# Fitting a nanobody to TonB

The surface this nanobody covers on Protein TonB from Catalinimonas alkaloidigena is made of two helices, the nearby loops and a small piece of strand.

Target sequence: MPEPVGGKAAFGNYLSKTLTYPKLARKEKIQGRVFVEFIVEKDGSLTNARIVKGIGGGCDEEALKAINASSPWIPGKHEGTLTRVRMIIPITFTL

Starting nanobody: EVQLVESGGGLVQPGGSLRLSCAASGRTSDTHGAGWYRQAPGKGRELVAGILFLLGTTGYADSVKGRFTISRDNAKNTLYLQMNSLRPEDTAVYYCAFPRLNTTPRRIGTQYYWGQGTLVTVSS

Folding the sequences together gives this model.
């Protein structure tokens, strides 16, 4: 399976430091999980990033930016061979 | 644009060490991280080590964990790869790469700026 640089714990810390709660979402009290889909390519680059399920208020755009800026990822392997892997990652926004 | 120049490659015996450098210039303020890649003859290019600039977080391919260390000197805008305990299978052209952000927010992909590469040969 692909991994973010530094593993899951470092990724959580990265998100907490990178995500900016949008002013509109804060004003409107929008909270929840944004589900981001993307492909981790064989070279660790991220492609085809999109929102599968969003919450609006600018949170969806913040989640996409954070995922893209987490590149590169450590690519996945299947039977010892580097392979493309589709990921869906929840990004949590909580006031 | 970002320009990248690798240096430090060469011929080294098994068990030896080398330190690769990647001098970055241009508009590097738009970059969030970097990586070292390698391409052995007849093989595809693979990520060896990655670093994210915000927290200095690093990650490594399994084949080099414990032997290679990626680091960055922000003041000199230079990326390093310290390679210890080198093996013949580490022979490859090594490239540094800096990801760049695409401008299309809903269908975002990452592309890279690449250097010209530096050859590392591990042989007795």
């Amino acid at each position: 399976m692909p991994e973010p640089v530094g593993g899951k714990a470092a990724f959580g810390n990265y998100l907490s430091k990178t995500l900016t709660y949008p002013k509109l979402a804060r004003k409107e009290k929008i909270q929840g999980r944004v589900f981001v889909e993307f492909i981790v390519e064989k070279d660790g680059s991220l492609t085809n990033a999109r929102i599968v399920k969003g919450i609006g208020g600018g949170c969806d755009e913040e989640a996409l930016k954070a995922i893209n800026a987490s590149s590169p990822w450590i690519p996945g392997k299947h039977e010892g061979t580097l392979t493309r892997v589709r990921m869906i990652i929840p990004i949590t926004f909580t006031l | 644009e970002v320009q990248l120049v690798e240096s430090g490659g060469g011929l080294v015996q098994p068990g030896g060490s080398l330190r690769l450098s990647c001098a970055a210039s241009g508009r590097t303020s738009d970059t969030h991280g970097a990586g070292w890649y390698r391409q052995a003859p007849g093989k595809g290019r693979e990520l060896v080590a990655g670093i994210l600039f915000l927290l200095g977080t690093t990650g490594y391919a399994d084949s080099v964990k414990g032997r290679f260390t990626i680091s960055r000197d922000n003041a000199k805008n230079t990326l390093y790869l310290q390679m210890n305990s080198l093996r013949p299978e580490d022979t490859a052209v090594y490239y540094c790469a800096f990801p760049r952000l695409n401008t299309t927010p809903r269908r975002i992909g990452t592309q890279y700026y690449w250097g010209q590469g530096t050859l590392v040969t591990v042989s007795s």

All structures and binding effects described here are computed, with nothing measured. Numbering is sequential along each chain and follows no antibody scheme. Each variant is made from, and compared with, the baseline: the best design so far.

## P105->R

What happens when this CDR3 proline becomes arginine?

Prediction: Binding is expected to stay about the same. Proline has no steady target contact and arginine only grazes target L64, so the position appears peripheral. The baseline stands.

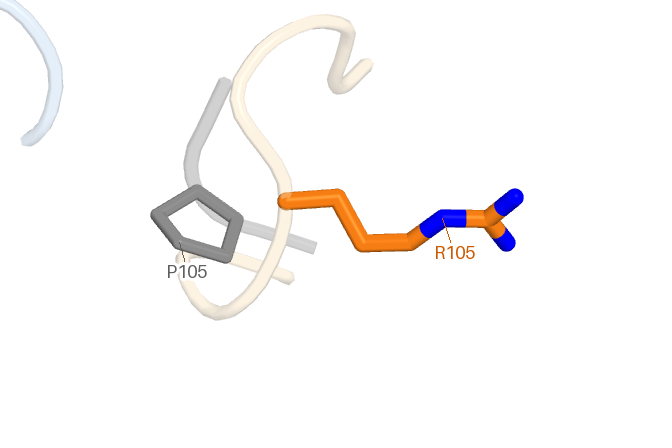
P105->R, with the old side chain gray and the new orange; target residues, blue in other close-ups, are too distant to be drawn. Dashes in these pictures mark polar contacts in a single prediction; the text goes by what most predictions agree on, which may be fewer bonds.

## G59->Y

How does tyrosine fare in place of a CDR2 glycine?

Prediction: It is expected to hurt greatly. Glycine lies lightly against target V5, G6 and I74, whereas the tyrosine variant cannot be placed reliably on the target. The ring probably lacks room.

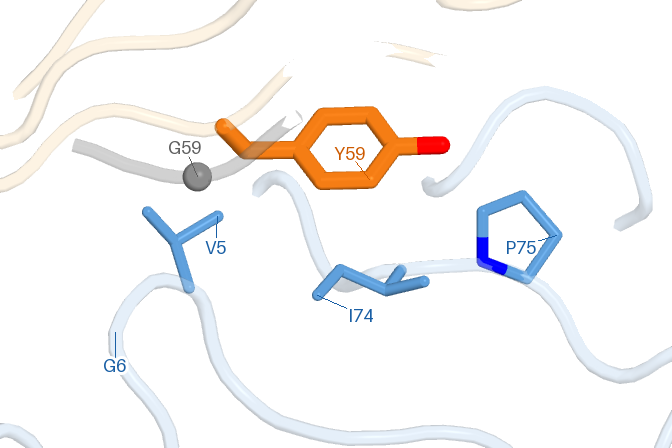
G59->Y with target V5, G6, I74 and P75.

## Y112->I

What does exchanging a CDR3 tyrosine for isoleucine do?

Prediction: The substitution is predicted to impair binding. Tyrosine rests against target S45 and hydrogen-bonds to target S71; isoleucine, shorter and without a hydroxyl, does neither. Binder I108 also loses its backbone hydrogen bond with target A49.

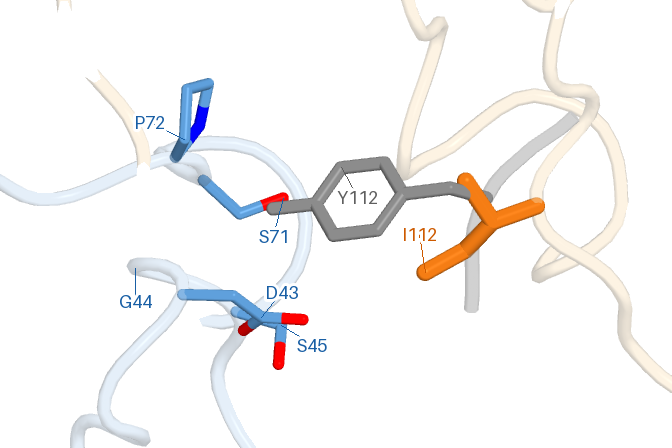
Y112->I with target D43, S45, S71 and P72.

## L52->Q/T57->W/R106->W/I108->Y

What follows from a glutamine and three aromatics across CDR2 and CDR3?

Prediction: Together they are expected to hurt. Binder W57 meets target G6 and A10, but binder Q52 gives up leucine's packing against target V5 and S70. Binder Y108 loses isoleucine's contacts with target A49, L64 and N68. No single substitution can be blamed.

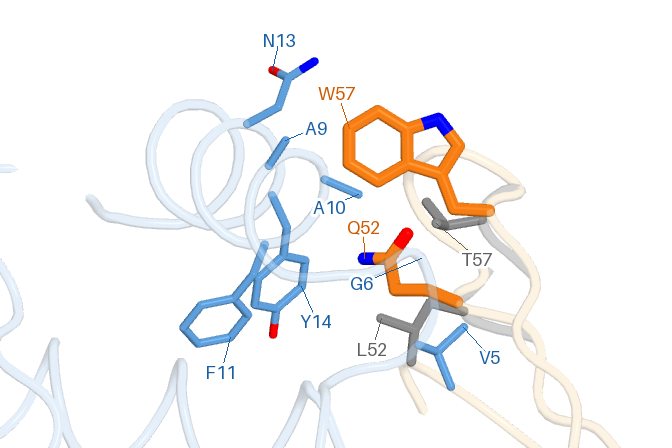
L52->Q/T57->W with target V5, G6, A10 and Y14.

## R106->L

Does it matter if this CDR3 arginine becomes leucine?

Prediction: Little change in binding is expected. Arginine only brushes target A49, R50, I51 and L64, and leucine makes no lasting contact, so the charge seems dispensable. The baseline keeps arginine.

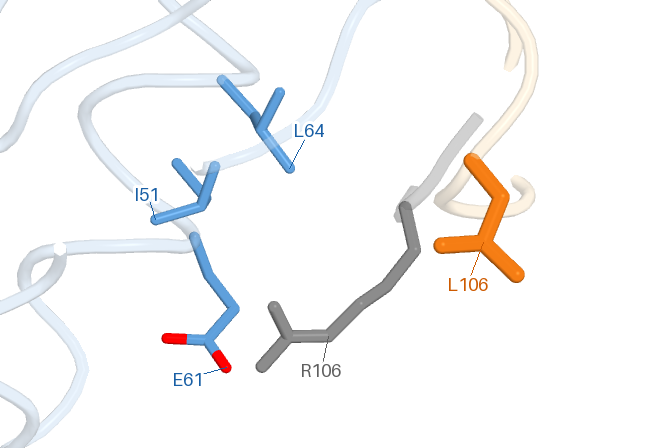
R106->L with target I51, E61 and L64.

## G109->T

What comes of giving this CDR3 glycine a threonine side chain?

Prediction: It is expected to help greatly, and this becomes the baseline. Threonine itself only skims target N68, but contacts shift elsewhere. Binder T57, P99 and L101 gain packing against target A10, S71 and K65, respectively, while hydrogen bonds to the backbone of target D43 and A49 disappear. Being less flexible than glycine, threonine may settle the loop into a better position.

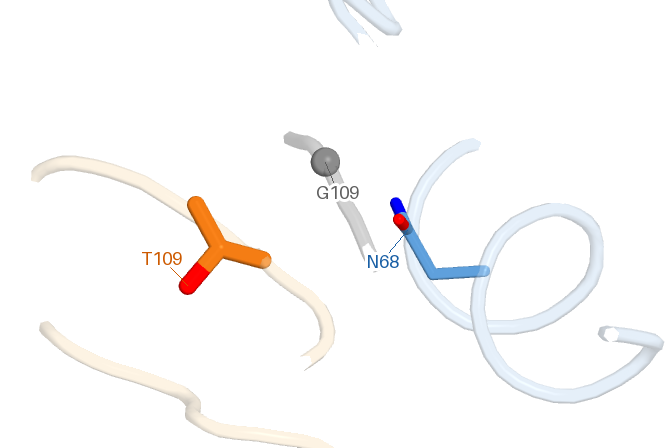
G109->T with target N68, the old binder overlaid on the new pose.

## L54->R

How does arginine compare with leucine at this CDR2 site?

Prediction: Arginine is predicted to impair binding. It adds a hydrogen bond to the backbone of target K17 but loses leucine's contact with target T18. Positive charge beside a lysine may also carry a cost.

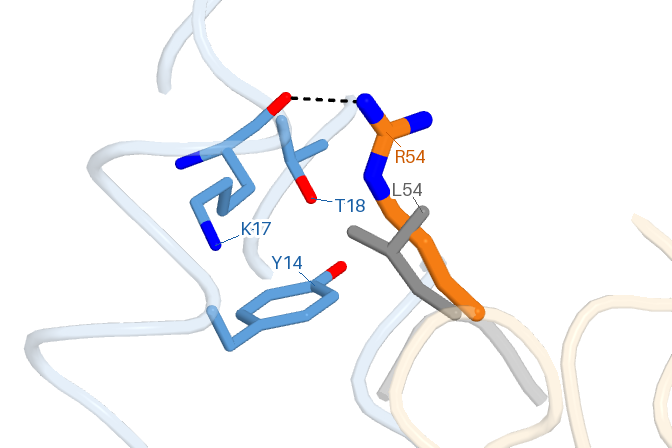
L54->R with target Y14, K17 and T18.

## L55->I

What if the neighbouring CDR2 leucine becomes its isomer?

Prediction: The expected effect is neutral. The side chain trades target N13 for target A10 and Y14, and binder L52 also reaches that tyrosine. The extra packing brings no evident advantage, and the baseline stays.

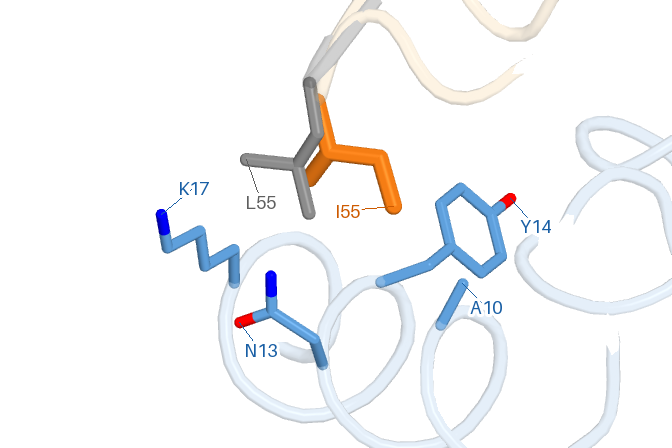
L55->I with target A10, N13, Y14 and K17.

## G33->S/L54->R/L55->I/T103->I

How do those two CDR2 substitutions fare alongside changes in CDR1 and CDR3?

Prediction: The set is predicted to improve binding, and all four enter the baseline. Binder S33 hydrogen-bonds to the backbone of target S71, binder I55 spans target A10, N13, Y14 and K17, and binder I103 grazes target K65. Alone, L54->R is unfavorable and L55->I neutral, so the gain presumably involves the other substitutions or their combination.

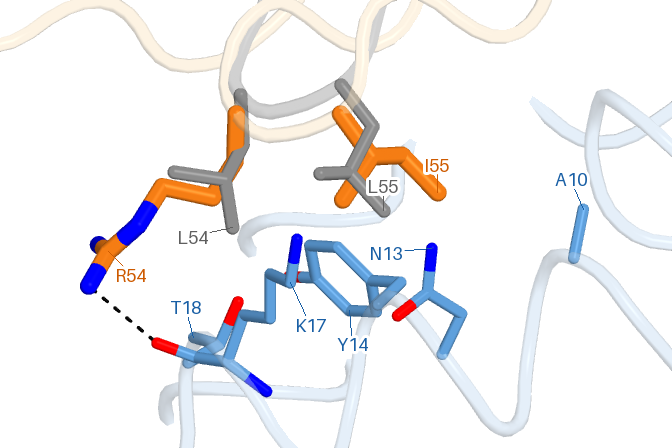
L54->R/L55->I with target A10, N13, Y14, K17 and T18.

## S33->G/R54->I/I55->L/N102->R

What results from two reversions, a CDR2 isoleucine and a CDR3 arginine?

Prediction: Modelled binding is about level, leaving the baseline in place. Binder positions 33, 54 and 110 lose hydrogen bonds, while binder I54 lies against target Y14 and K17 and binder P99 against target S71. Packing may offset the lost polar contacts.

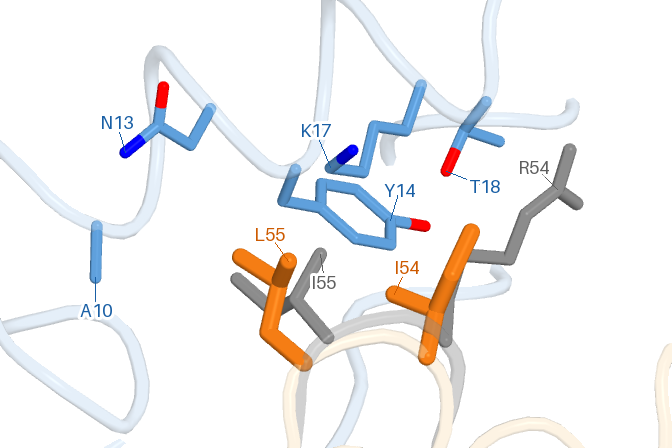
R54->I/I55->L with target N13, Y14 and K17.

## N102->R

What does the CDR3 arginine do alone?

Prediction: It is expected neither to help nor to hurt, and is not kept. Neither asparagine nor arginine engages the target steadily here.

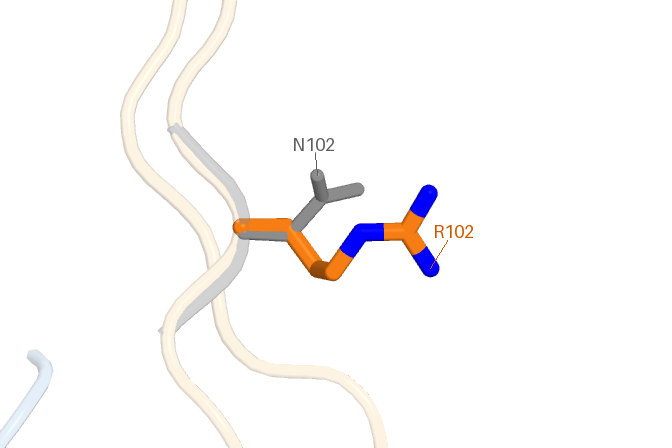
N102->R, with no target residue near enough to draw.

## A34->V/G50->N/T58->H/T109->W

What is the effect of larger side chains in all three CDRs?

Prediction: They are predicted to impair binding severely. Binder N50 gains packing against target V5 and P72, but binder H58 lacks threonine's backbone hydrogen bond with target G6, and binder I108 and T110 lose hydrogen bonds to target N68. The combined bulk may displace the loops.

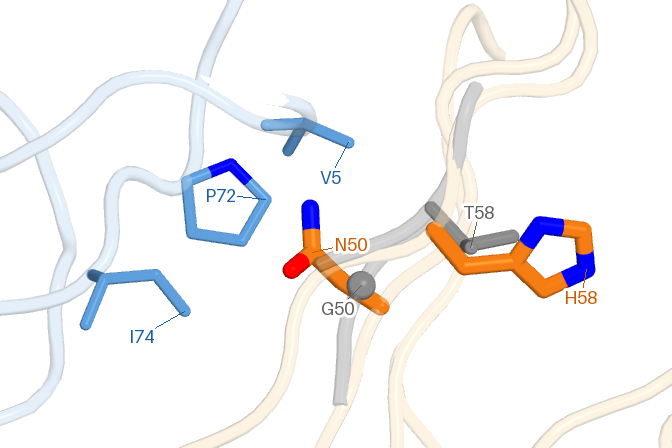
G50->N/T58->H with target V5, P72 and I74.

## P99->G

What happens when a rigid CDR3 proline becomes glycine?

Prediction: Glycine is expected to help and joins the baseline. The contacts do not explain this: light touches on target S71 and P72 vanish, as does a hydrogen bond from binder T110 to target N68. Perhaps a freer backbone relieves strain.

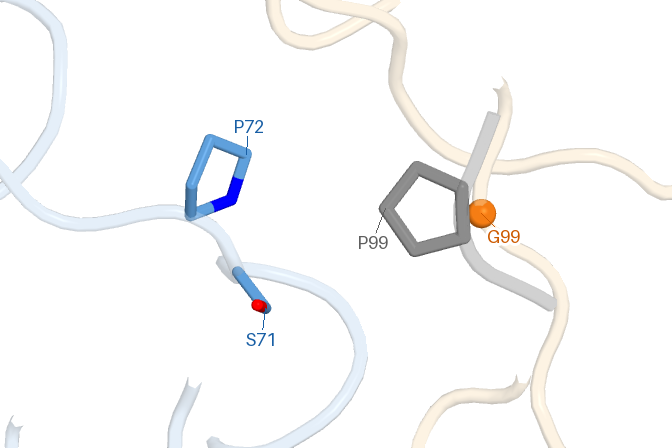
P99->G with target S71 and P72.

## G59->I

How does an aliphatic side chain fare at this CDR2 glycine?

Prediction: Isoleucine is expected to hurt badly. It presses against target V5, W73 and I74, but binder L47, I55 and T57 lose contact with target I74, N13 and A10, respectively. As with tyrosine, the likely problem is crowding.

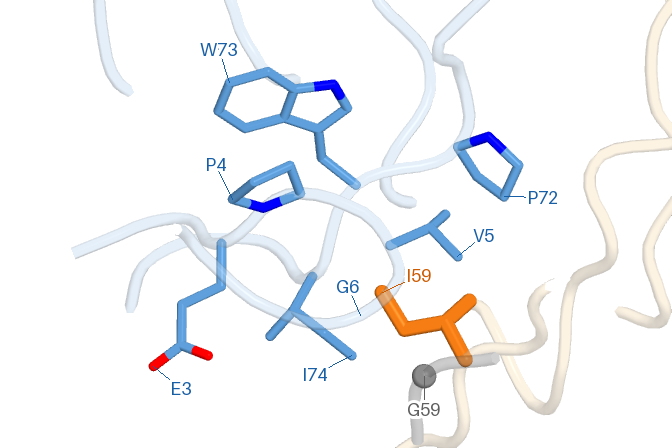
G59->I with target V5, W73 and I74.

## T110->S

What does removing a methyl group from this CDR3 threonine do?

Prediction: Essentially no change in binding is predicted. Both residues hydrogen-bond to the backbone of target N68, suggesting that the methyl adds little. Threonine stays.

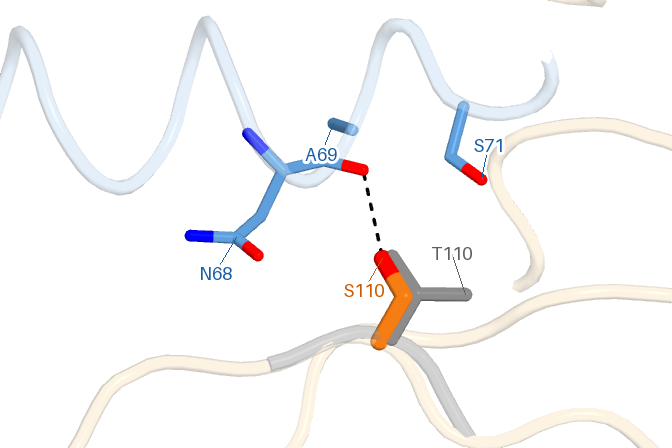
T110->S with target N68, A69 and S71.

## L52->Y/L101->H/I108->P/Y112->R

What if one CDR2 and three CDR3 residues change character together?

Prediction: The combination is predicted to impair binding greatly, and no dependable bound arrangement emerges. It replaces aliphatic side chains that cover target V5, Y14, L64 and K65, along with the tyrosine bonded to target S71. Their separate costs are unknown.

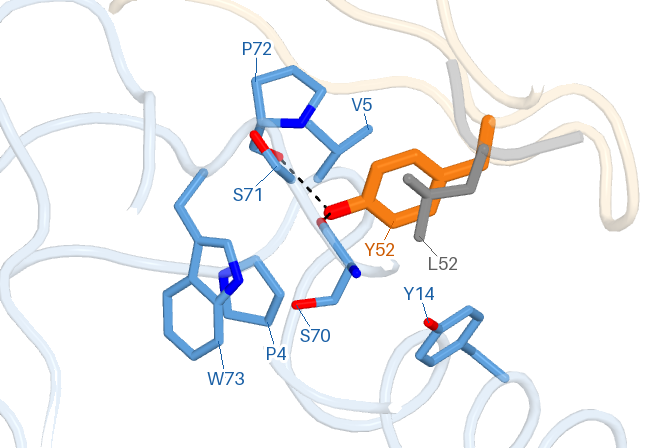
L52->Y with target V5, Y14, S70 and W73.

## T57->I/L101->V/T109->S/Y112->H

How do more conservative substitutions in the same loops compare?

Prediction: These are expected to hurt greatly too. Binder I57 and S109 keep their predecessors' contacts, but the shorter V101 no longer reaches target K65, and binder H112 loses the hydrogen bond to target S71. Lost reach is a plausible cause, though neither substitution is tested alone.

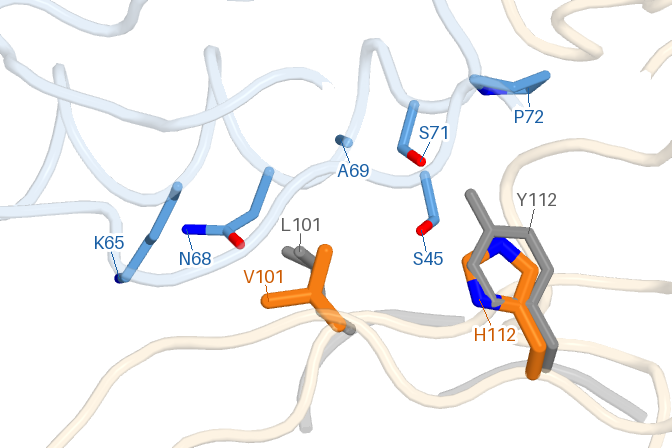
L101->V/Y112->H with target S45, K65, N68 and S71.

## L52->K

What does lysine do in place of this CDR2 leucine?

Prediction: It is predicted to impair binding sharply. Lysine hydrogen-bonds to the backbone of target A69 and S71 but loses target Y14, while binder T57 loses its packing against target V5 and A10. Burying a charge probably costs more than the new bonds return.

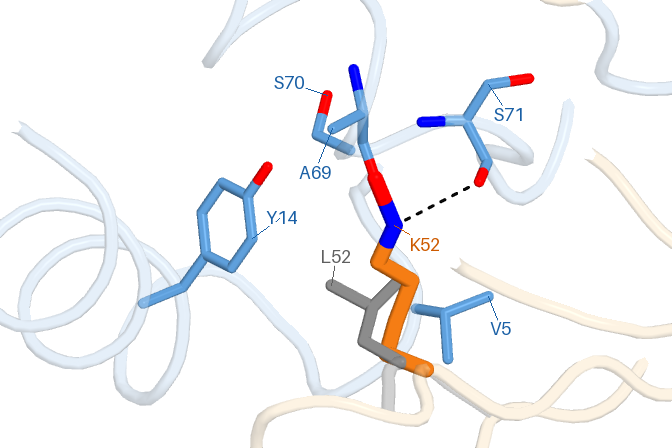
L52->K with target V5, Y14, A69, S70 and S71.

## S33->E

How does glutamate compare with serine in CDR1?

Prediction: Glutamate is expected to hurt severely. It contacts target S71 and P72 and hydrogen-bonds to the former, but serine's bond to the backbone is gone. Binder R54 and I55 also lose packing against target K17 and N13, respectively. A long, charged side chain may not fit where glycine and serine do.

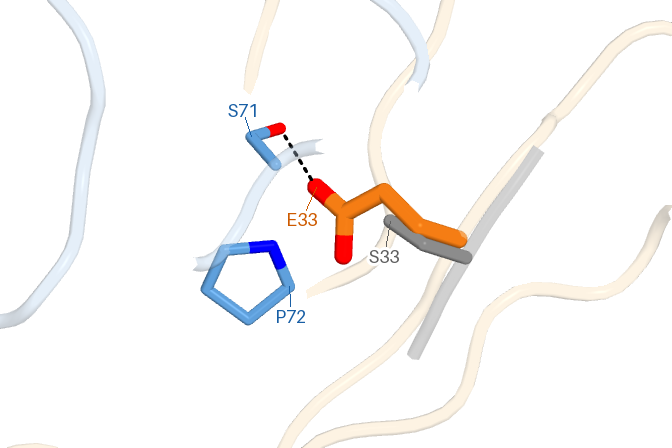
S33->E with target S71 and P72.

## What this TonB surface wants

The best design carries G33->S/L54->R/L55->I/P99->G/T103->I/G109->T and is predicted to bind far better than the starting nanobody.

Final sequence: EVQLVESGGGLVQPGGSLRLSCAASGRTSDTHSAGWYRQAPGKGRELVAGILFRIGTTGYADSVKGRFTISRDNAKNTLYLQMNSLRPEDTAVYYCAFGRLNITPRRITTQYYWGQGTLVTVSS

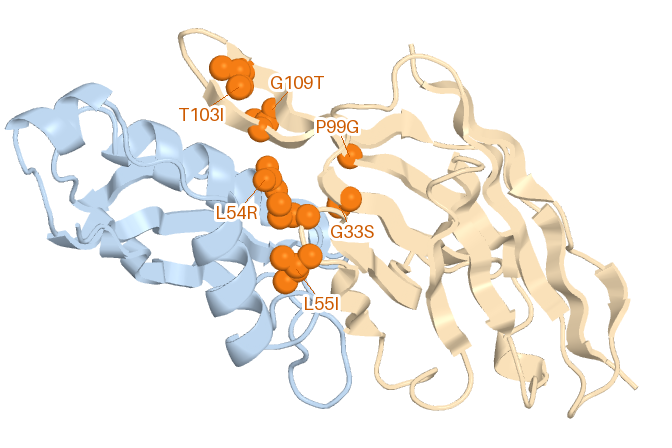
The final complex, with the target pale blue, the binder pale orange and side chains that differ from the start as orange spheres.

The predictions favor aliphatic packing along both helices. Binder L52 and I55 cover the patch around target V5, A10 and Y14, while binder L101 and I108 cover target L64, K65, N68 and A69. Framework L47 adds contact with target P72 and I74.

Hydrogen bonds surround this packing: binder H32 to target A69, binder S33 and Y112 to target S71, the backbone of binder T58 to target G6, and threonine or serine at binder 110 to target N68. Within CDR3, the predictions prefer threonine at 109 and glycine at 99, probably for loop shape, since neither makes much contact.

They argue against bulk at binder position 59, lysine at 52, glutamate at 33 and giving up the tyrosine at 112. On this surface, a substitution's own new contacts often count for little when its neighbours lose theirs.